Side-chain requirements of a minibinder against a Segatella copri nucleotidyltransferase domain protein

A surface that mixes exposed hydrophobic groups with charges of both signs poses a double problem: a binder must shield the nonpolar atoms from water without leaving the neighbouring charges buried and unpaired. The site considered here, on a nucleotidyltransferase domain protein from Segatella copri, is such a surface, and its partner is a helical minibinder of 74 residues. Every structure and binding outcome described below is computed rather than measured.

Target sequence: MQKIGCISAKHSSKLDVLHSICTIFAVETKTIIMKSREYYISLITSHAEELKKNFGIKSLRLFGSVSRNEQKEGSDVDICVDMEPKMFLVVRLKRFLENLLECSVDIVRLHKHINPFLLKEIEHDGIYIIK

Starting binder sequence: MREFMYAYAADPPGEGGRVARAIADARLELGASREEIFRLLVRRFPSLEPSDLRAALSIVMSAFERNARYERLQ

Here is the predicted structure of the unmutated complex.
């Protein structure tokens, strides 16, 4: 009868308890330390005027795994911006956002020759924070 | 010229365009690793802060990684 101790022999049962304890701690830790997409949107929104003034941001979108709430530990926050094509201004923006969000940030600047598959991803997932 | 190079090629005569080209040349022609390219950048651009060069490298290398991903999906 498979109703009670089916596939999970007692040995498997003890392993399941240990995994459950580890999973509970891991889930709580991830919940405590993993930031939601709304957390990132709120932080960036609260600095929108500074971002526009200091970096010339014409628009900013969150995209990628964070925008889909699929982020995992160590995920980058993917940001698409419309701004001037100045590499070291983009570098300063990257560092500013990494300090603000306490997370690695990957910046993609919009331009007319952007990879069309990348553009489709941004348009599909993108959440405008500064528009 | 790759899309990321094209994106910063209009940073003339800026060092940004020169840095992006150096990264692309090292990666595409020499197959250089991220660390090898970083060391090259530090030597070639001594007036730029290493942390700025590392961030620029990260931006350009991300573009290579995304392109590789799209190529695998096709």
């Amino acid at each position: 009868m498979q109703k009670i101790g089916c596939i999970s022999a007692k040995h498997s049962s003890k392993l399941d308890v240990l995994h459950s304890i580890c999973t509970i701690f891991a889930v709580e830790t991830k919940t405590i330390i993993m930031k939601s997409r709304e957390y990132y949107i709120s932080l960036i929104t609260s600095h929108a005027e500074e971002l526009k003034k200091n970096f010339g941001i014409k628009s900013l979108r969150l995209f990628g795994s964070v925008s889909r709430n699929e982020q995992k530990e160590g995920s980058d926050v993917d940001i698409c911006v419309d701004m001037e094509p100045k590499m070291f201004l983009v570098v300063r923006l990257k560092r500013f956002l990494e300090n603000l969000l306490e997370c690695s940030v990957d910046i993609v600047r919009l331009h007319k020759h952007i990879n069309p598959f990348l553009l489709k991803e941004i348009e599909h997932d993108g959440i405008y924070i500064i528009k | 010229m790759r899309e990321f190079m094209y994106a910063y090629a209009a940073d003339p005569p800026g060092e940004g365009g020169r840095v992006a080209r150096a990264i692309a040349d090292a990666r595409l022609e020499l197959g250089a690793s991220r660390e090898e390219i970083f060391r090259l950048l530090v030597r070639r651009f001594p007036s730029l802060e290493p942390s700025d060069l590392r961030a620029a490298l990260s931006i350009v290398m991300s573009a290579f990684e995304r392109n590789a991903r799209y190529e695998r999906l096709q």

All mutations are in the binder. Each variant is made from, and compared with, the baseline, meaning the best design up to that point.

1. F4V/A55E. F4, in helix 1, has no stable target contact, while A55, in helix 4, rests against target V91 and K94. The modelled interaction gets stronger, and both mutations enter the baseline. E55 still meets V91 and forms a salt bridge with K94, which probably outweighs repulsion from nearby target E98 and the loss of binder S62's hydrogen bond to target D106. V4 gains no steady partner, though it may contribute indirectly.

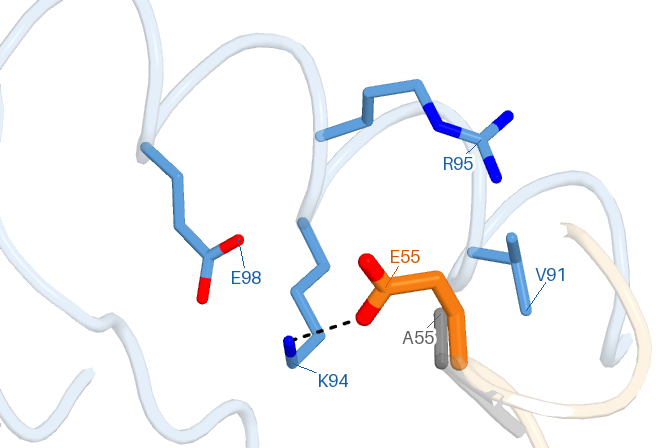
A55E is shown beside target V91, K94, R95 and E98, with the old side chain gray, the new one orange and target residues blue. Throughout, dashed lines are the polar contacts of just the one model drawn; the description keeps to bonds found in a majority of the models.

2. D52Y/A56W/Q74F. In helix 4, D52 touches target F88 and pairs with R95, and A56 sits against target M87 and F88; the terminal Q74 grazes target F117. Predicted affinity decreases sharply. Y52 spreads over F88, V91 and R95 without a salt bridge, W56 meets M87, V90 and V91, and F74 contacts F117. The added aromatic surface apparently cannot offset a lost charge pair or crowding at position 56.

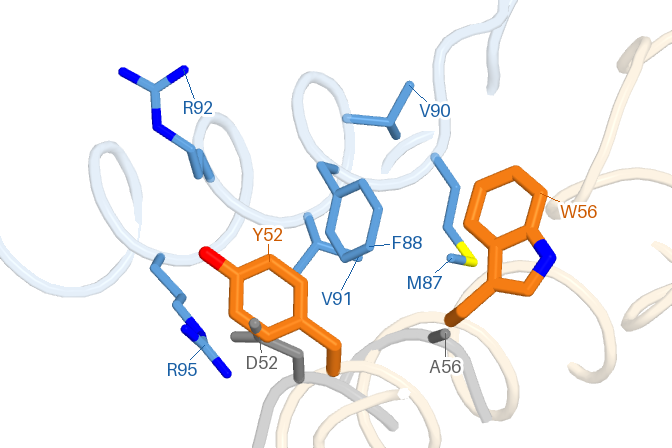
D52Y and A56W are shown with target M87, F88, V91 and R95.

3. Y8V/D52N/A56I. Y8, in helix 1, covers target P85, K86, M87 and V90, while D52 pairs with target R95 and A56 adjoins target M87 and F88. This variant comes out far behind in the prediction. V8 reaches only M87, N52 replaces the salt bridge with a hydrogen bond, and I56 keeps alanine's partners. Reduced nonpolar coverage and a missing charge are both plausible causes.

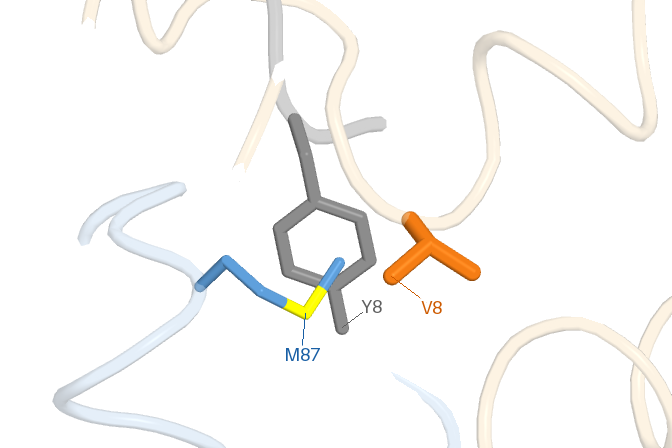
Y8V is shown beside target M87, with the old binder laid onto the new pose.

4. P13D/S58N. P13, in the loop after helix 1, has no persistent partner, and S58, in helix 4, only skims target K94. The pair is computed to be favorable and is carried forward. Neither new residue contacts the target steadily, so direct interactions do not explain the gain. Helix 1 may settle differently: binder Y8 gains target R109 and binder D11 gains target P85 and K86, while binder E3 leaves target H111, I114 and N115.

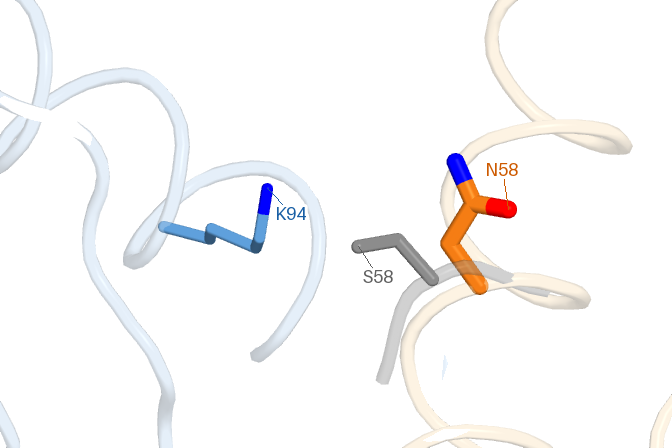
S58N is shown next to target K94.

5. A10M/E15D/Q74L. A10, in helix 1, and E15, in helix 2, lie at the fringes of target P85 and F88, respectively, and Q74 now leans on target F117. These mutations are expected to reduce affinity. The replacements make much the same contacts as before, but binder Y8 withdraws from target P85 and V90, suggesting an indirect cost.

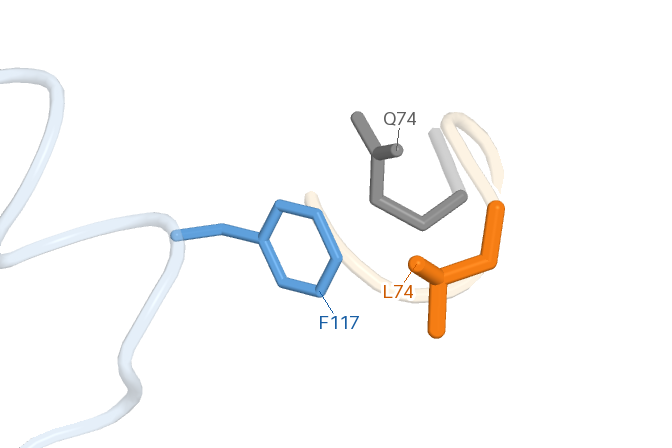
Q74L is shown next to target F117.

6. V4L/E55Q/I59Y. V4 brushes target H111 and H113, E55 pairs with target K94, and I59, in helix 4, nestles among target M87, V90, V91 and K94. The modelled interaction gets much weaker. L4 has no stable partner, Q55 turns to hydrogen-bond with target R95, and Y59 keeps the hydrophobic neighbours but loses K94. Binder Y8 also loses target P85, V90 and R109. The missing salt bridge and a ring too bulky for isoleucine's place may both matter.

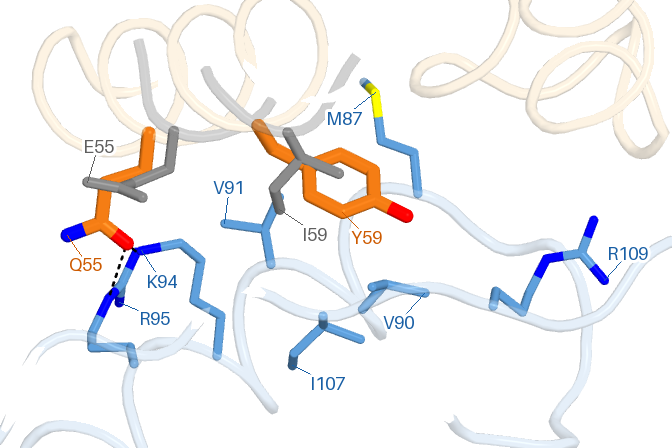
I59Y and E55Q are shown among target M87, V90, V91, K94 and R95.

7. E55P/A56T. E55 engages target V91 and K94, and its neighbour A56 faces target M87 and F88. The combination is computed to be strongly unfavorable. P55 retains only V91, and T56 only M87. Besides removing the salt bridge, proline lacks the amide hydrogen needed within a helix, and β-branched threonine is a poorer helix former than alanine, so helix 4 may be strained.

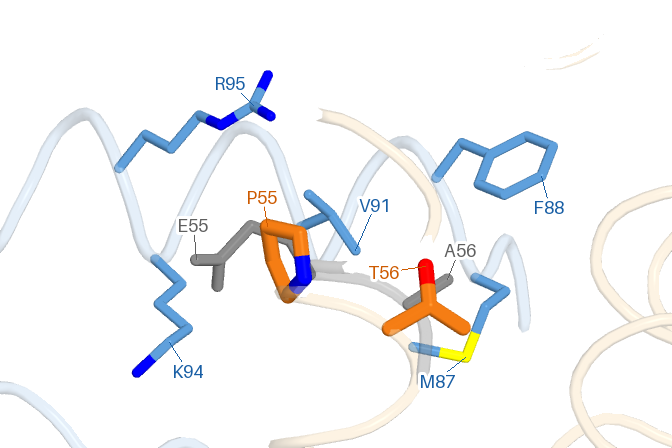
E55P and A56T are shown with target M87, F88, V91 and K94.

8. I59A/Y70S. I59 contacts target M87, V90, V91 and K94; farther along helix 4, Y70 lies across target N115, F117 and L118 and hydrogen-bonds to E121. Predicted affinity falls steeply. The binder cannot be placed reliably, so new contacts cannot be assigned. Shortening both side chains probably removes support at separate points along the helix.

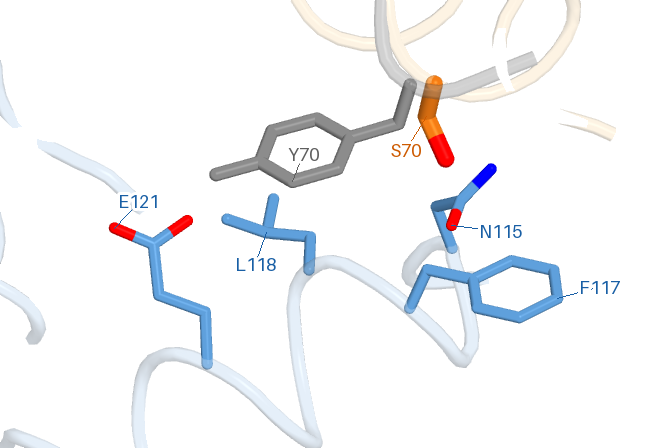
Y70S is shown near target N115, F117, L118 and E121, with the variant laid onto the earlier design's pose.

9. V19L/A56L. V19, in helix 2, touches target F88, and A56 touches target M87 and F88. The prediction puts this variant far behind the baseline. Again the binding geometry is too uncertain to interpret. Both mutations add volume around the same phenylalanine, making overcrowding a reasonable guess.

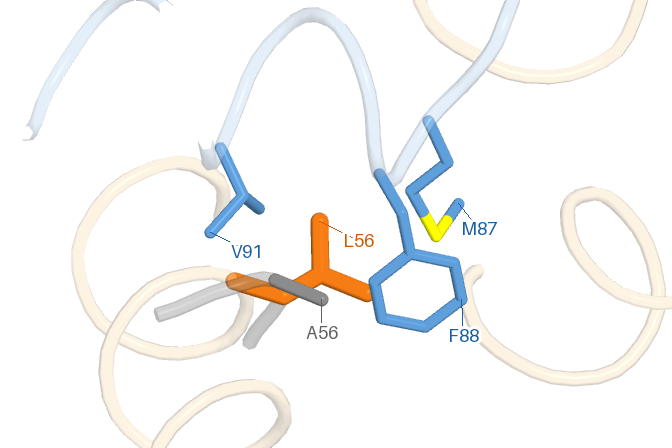
A56L is shown with target M87, F88 and V91.

10. E15L/D52V/L53M. E15 and the helix 4 residue L53 make glancing contact with target F88, while D52 rests on that ring and pairs with target R95. A large reduction in affinity is expected. L15 and V52 both lie against F88, M53 has no steady partner, and the salt bridge disappears. As with tyrosine and asparagine at position 52, contact with F88 seems insufficient without the negative charge.

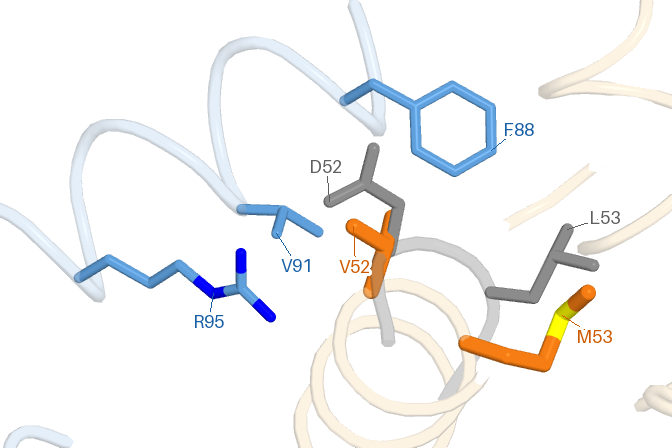
D52V and L53M are shown beside target F88, V91 and R95.

11. A10L/A56L. A10 just reaches target P85, and A56 abuts target M87 and F88. The modelled interaction becomes far weaker. L10 now meets M87 and L56 keeps alanine's partners, but binder E3, A7 and Y8 lose target H113, H111 and P85, respectively. Extra bulk around M87 may displace helix 1.

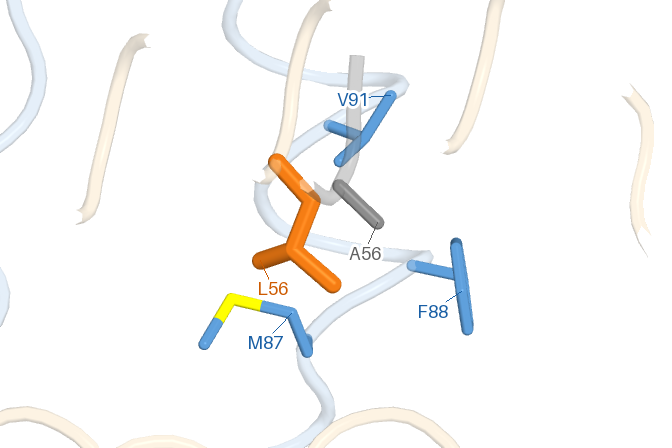
A56L is shown against target M87, F88 and V91.

12. G16Y/E71S. G16, in helix 2, lightly contacts target M87 and F88, as E71, in helix 4, does target N115. This pair is computed to be highly unfavorable. Y16 settles against F88, S71 has no lasting contact, and helix 1 rearranges its interactions, with binder Y8 and D11 both leaving target P85. There may be too little room for a ring where glycine sits.

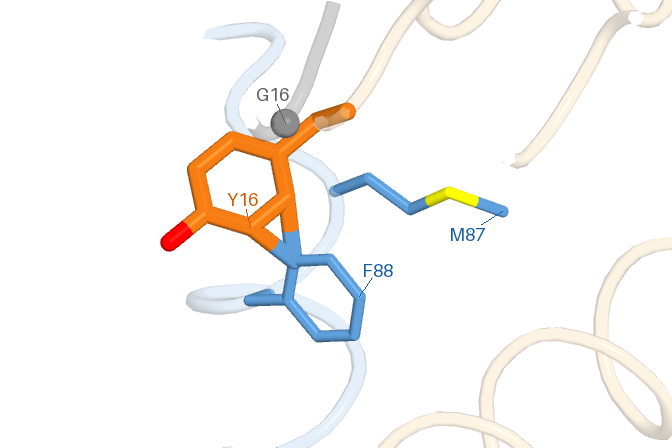
G16Y is shown with target M87 and F88.

13. Y8R/A20I/R66M. Y8 contacts target P85, M87, V90 and R109, and A20, in helix 2, grazes M87. R66, in helix 4, lies along target F63, V108 and L118 and forms salt bridges with D78 and D106. Predicted affinity decreases greatly. I20 meets M87, but R8 finds no stable partner and M66 keeps only V108 and L118. Methionine can mimic arginine's aliphatic stem but not its charge, a loss that probably compounds the removal of the tyrosine ring.

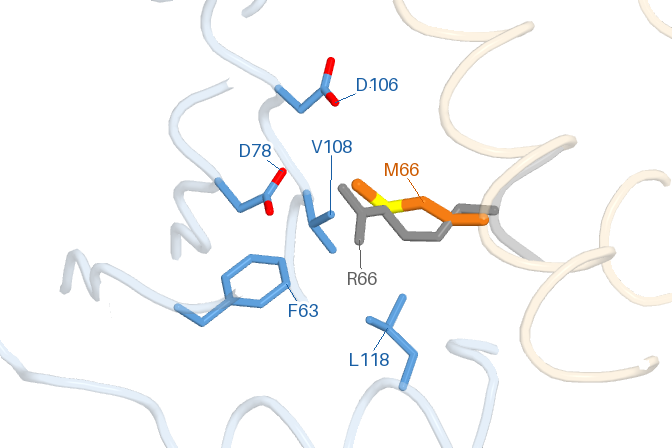
R66M is shown among target F63, D78, D106, V108 and L118.

14. S51P/A56I. The backbone of S51, early in helix 4, hydrogen-bonds to target R95, and A56 fits against target M87 and F88. The variant finishes far behind in the prediction. P51 and I56 preserve those interactions, so local contacts do not explain the result. Binder Y8 loses target P85 and R109, consistent with a larger residue 56 shifting the binder, although proline may also contribute.

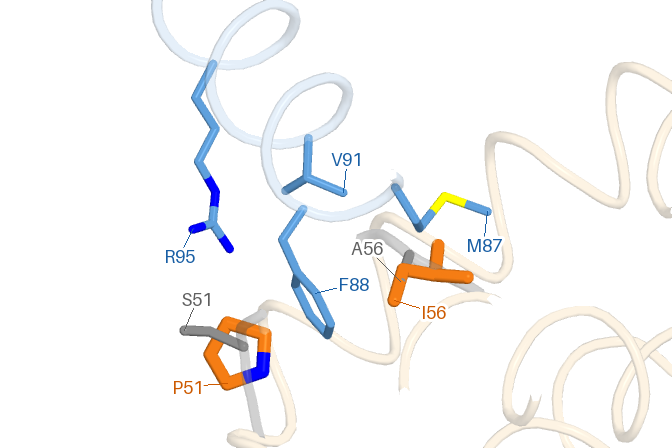
A56I and S51P are shown with target M87, F88, V91 and R95.

15. P12W/D25E/N67Q. The loop residue P12 touches target K86, D25 in helix 2 has no steady partner, and N67 in helix 4 hydrogen-bonds to target N115. Predicted affinity increases, and all three mutations join the baseline. W12 spans target P85, K86, M87, V90 and R109, while E25 and Q67 behave like their predecessors. Binder Y8 shifts from target P85 to H111, and binder D11 gains a salt bridge with R109. The broad indole, covering nonpolar surface from a loop, is the likeliest contributor, though it is not tested alone.

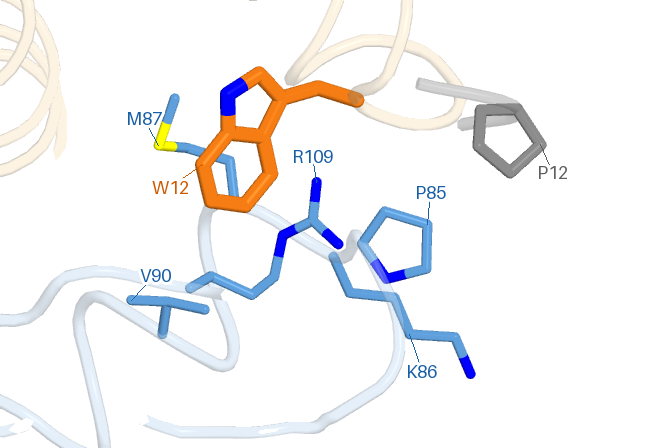
P12W is shown with target P85, K86, M87, V90 and R109, with the old binder laid onto the new pose.

16. W12D/Q67N/Y70F. W12 covers the patch around target M87, Q67 hydrogen-bonds to target N115, and Y70 combines ring contacts with a hydrogen bond to target E121. The modelled interaction weakens, so the baseline stands. D12 touches target P85 and hydrogen-bonds to the M87 backbone, N67 keeps the bond to N115, and F70 retains the ring contacts but loses E121. Removal of the indole, the hydroxyl or both probably accounts for the decline.

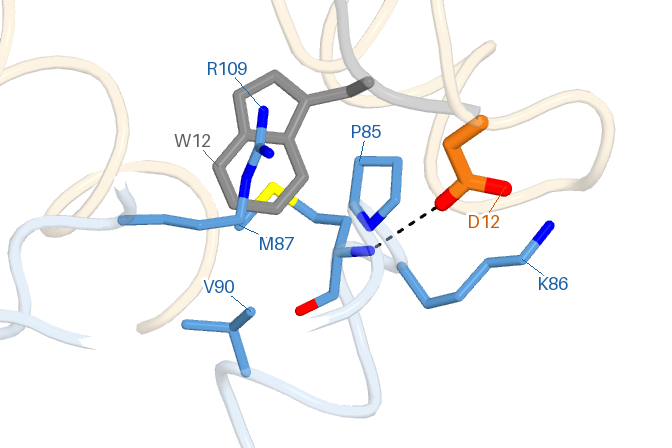
W12D is shown beside target P85, K86, M87, V90 and R109.

The best design overall is variant 15, which carries F4V/P12W/P13D/D25E/A55E/S58N/N67Q. It comes out far ahead of the starting binder in the prediction, and its interface is modelled with confidence.

Final binder sequence: MREVMYAYAADWDGEGGRVARAIAEARLELGASREEIFRLLVRRFPSLEPSDLREALNIVMSAFERQARYERLQ

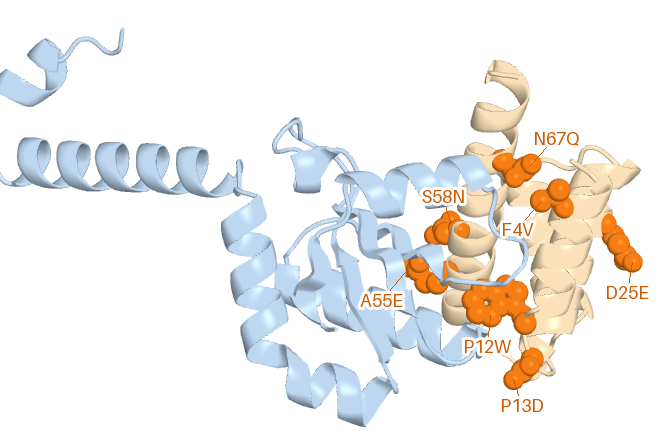
The whole final complex is shown with the target pale blue, the binder pale orange and side chains that differ from the start as orange spheres.

The predictions favor a binder whose helix 4 matches the target's charges while covering its hydrophobic surface. Acidic residues at binder positions 52 and 55 pair with target R95 and K94, and arginine at 66 pairs with target D78 and D106. Between them, a small alanine at 56 and an aliphatic isoleucine at 59 fit the patch formed by target M87, F88, V90 and V91. Farther along, an amide at 67 hydrogen-bonds to target N115, and tyrosine at 70 offers a ring to target F117 and L118 and a hydroxyl to E121. Outside this helix, the favored arrangement has aromatic residues at 8 and 12, with aspartate at 11 facing target R109.

Because every variant combines mutations, these preferences remain inferences. The predictions most consistently disfavor enlarging binder position 56 or neutralizing position 52. They also argue against proline at 55, a much larger or smaller residue at 59, a ring at 16 and loss of the charge at 66. Added hydrophobic bulk appears best accommodated at loop position 12, with the close fit and salt bridges of helix 4 left intact.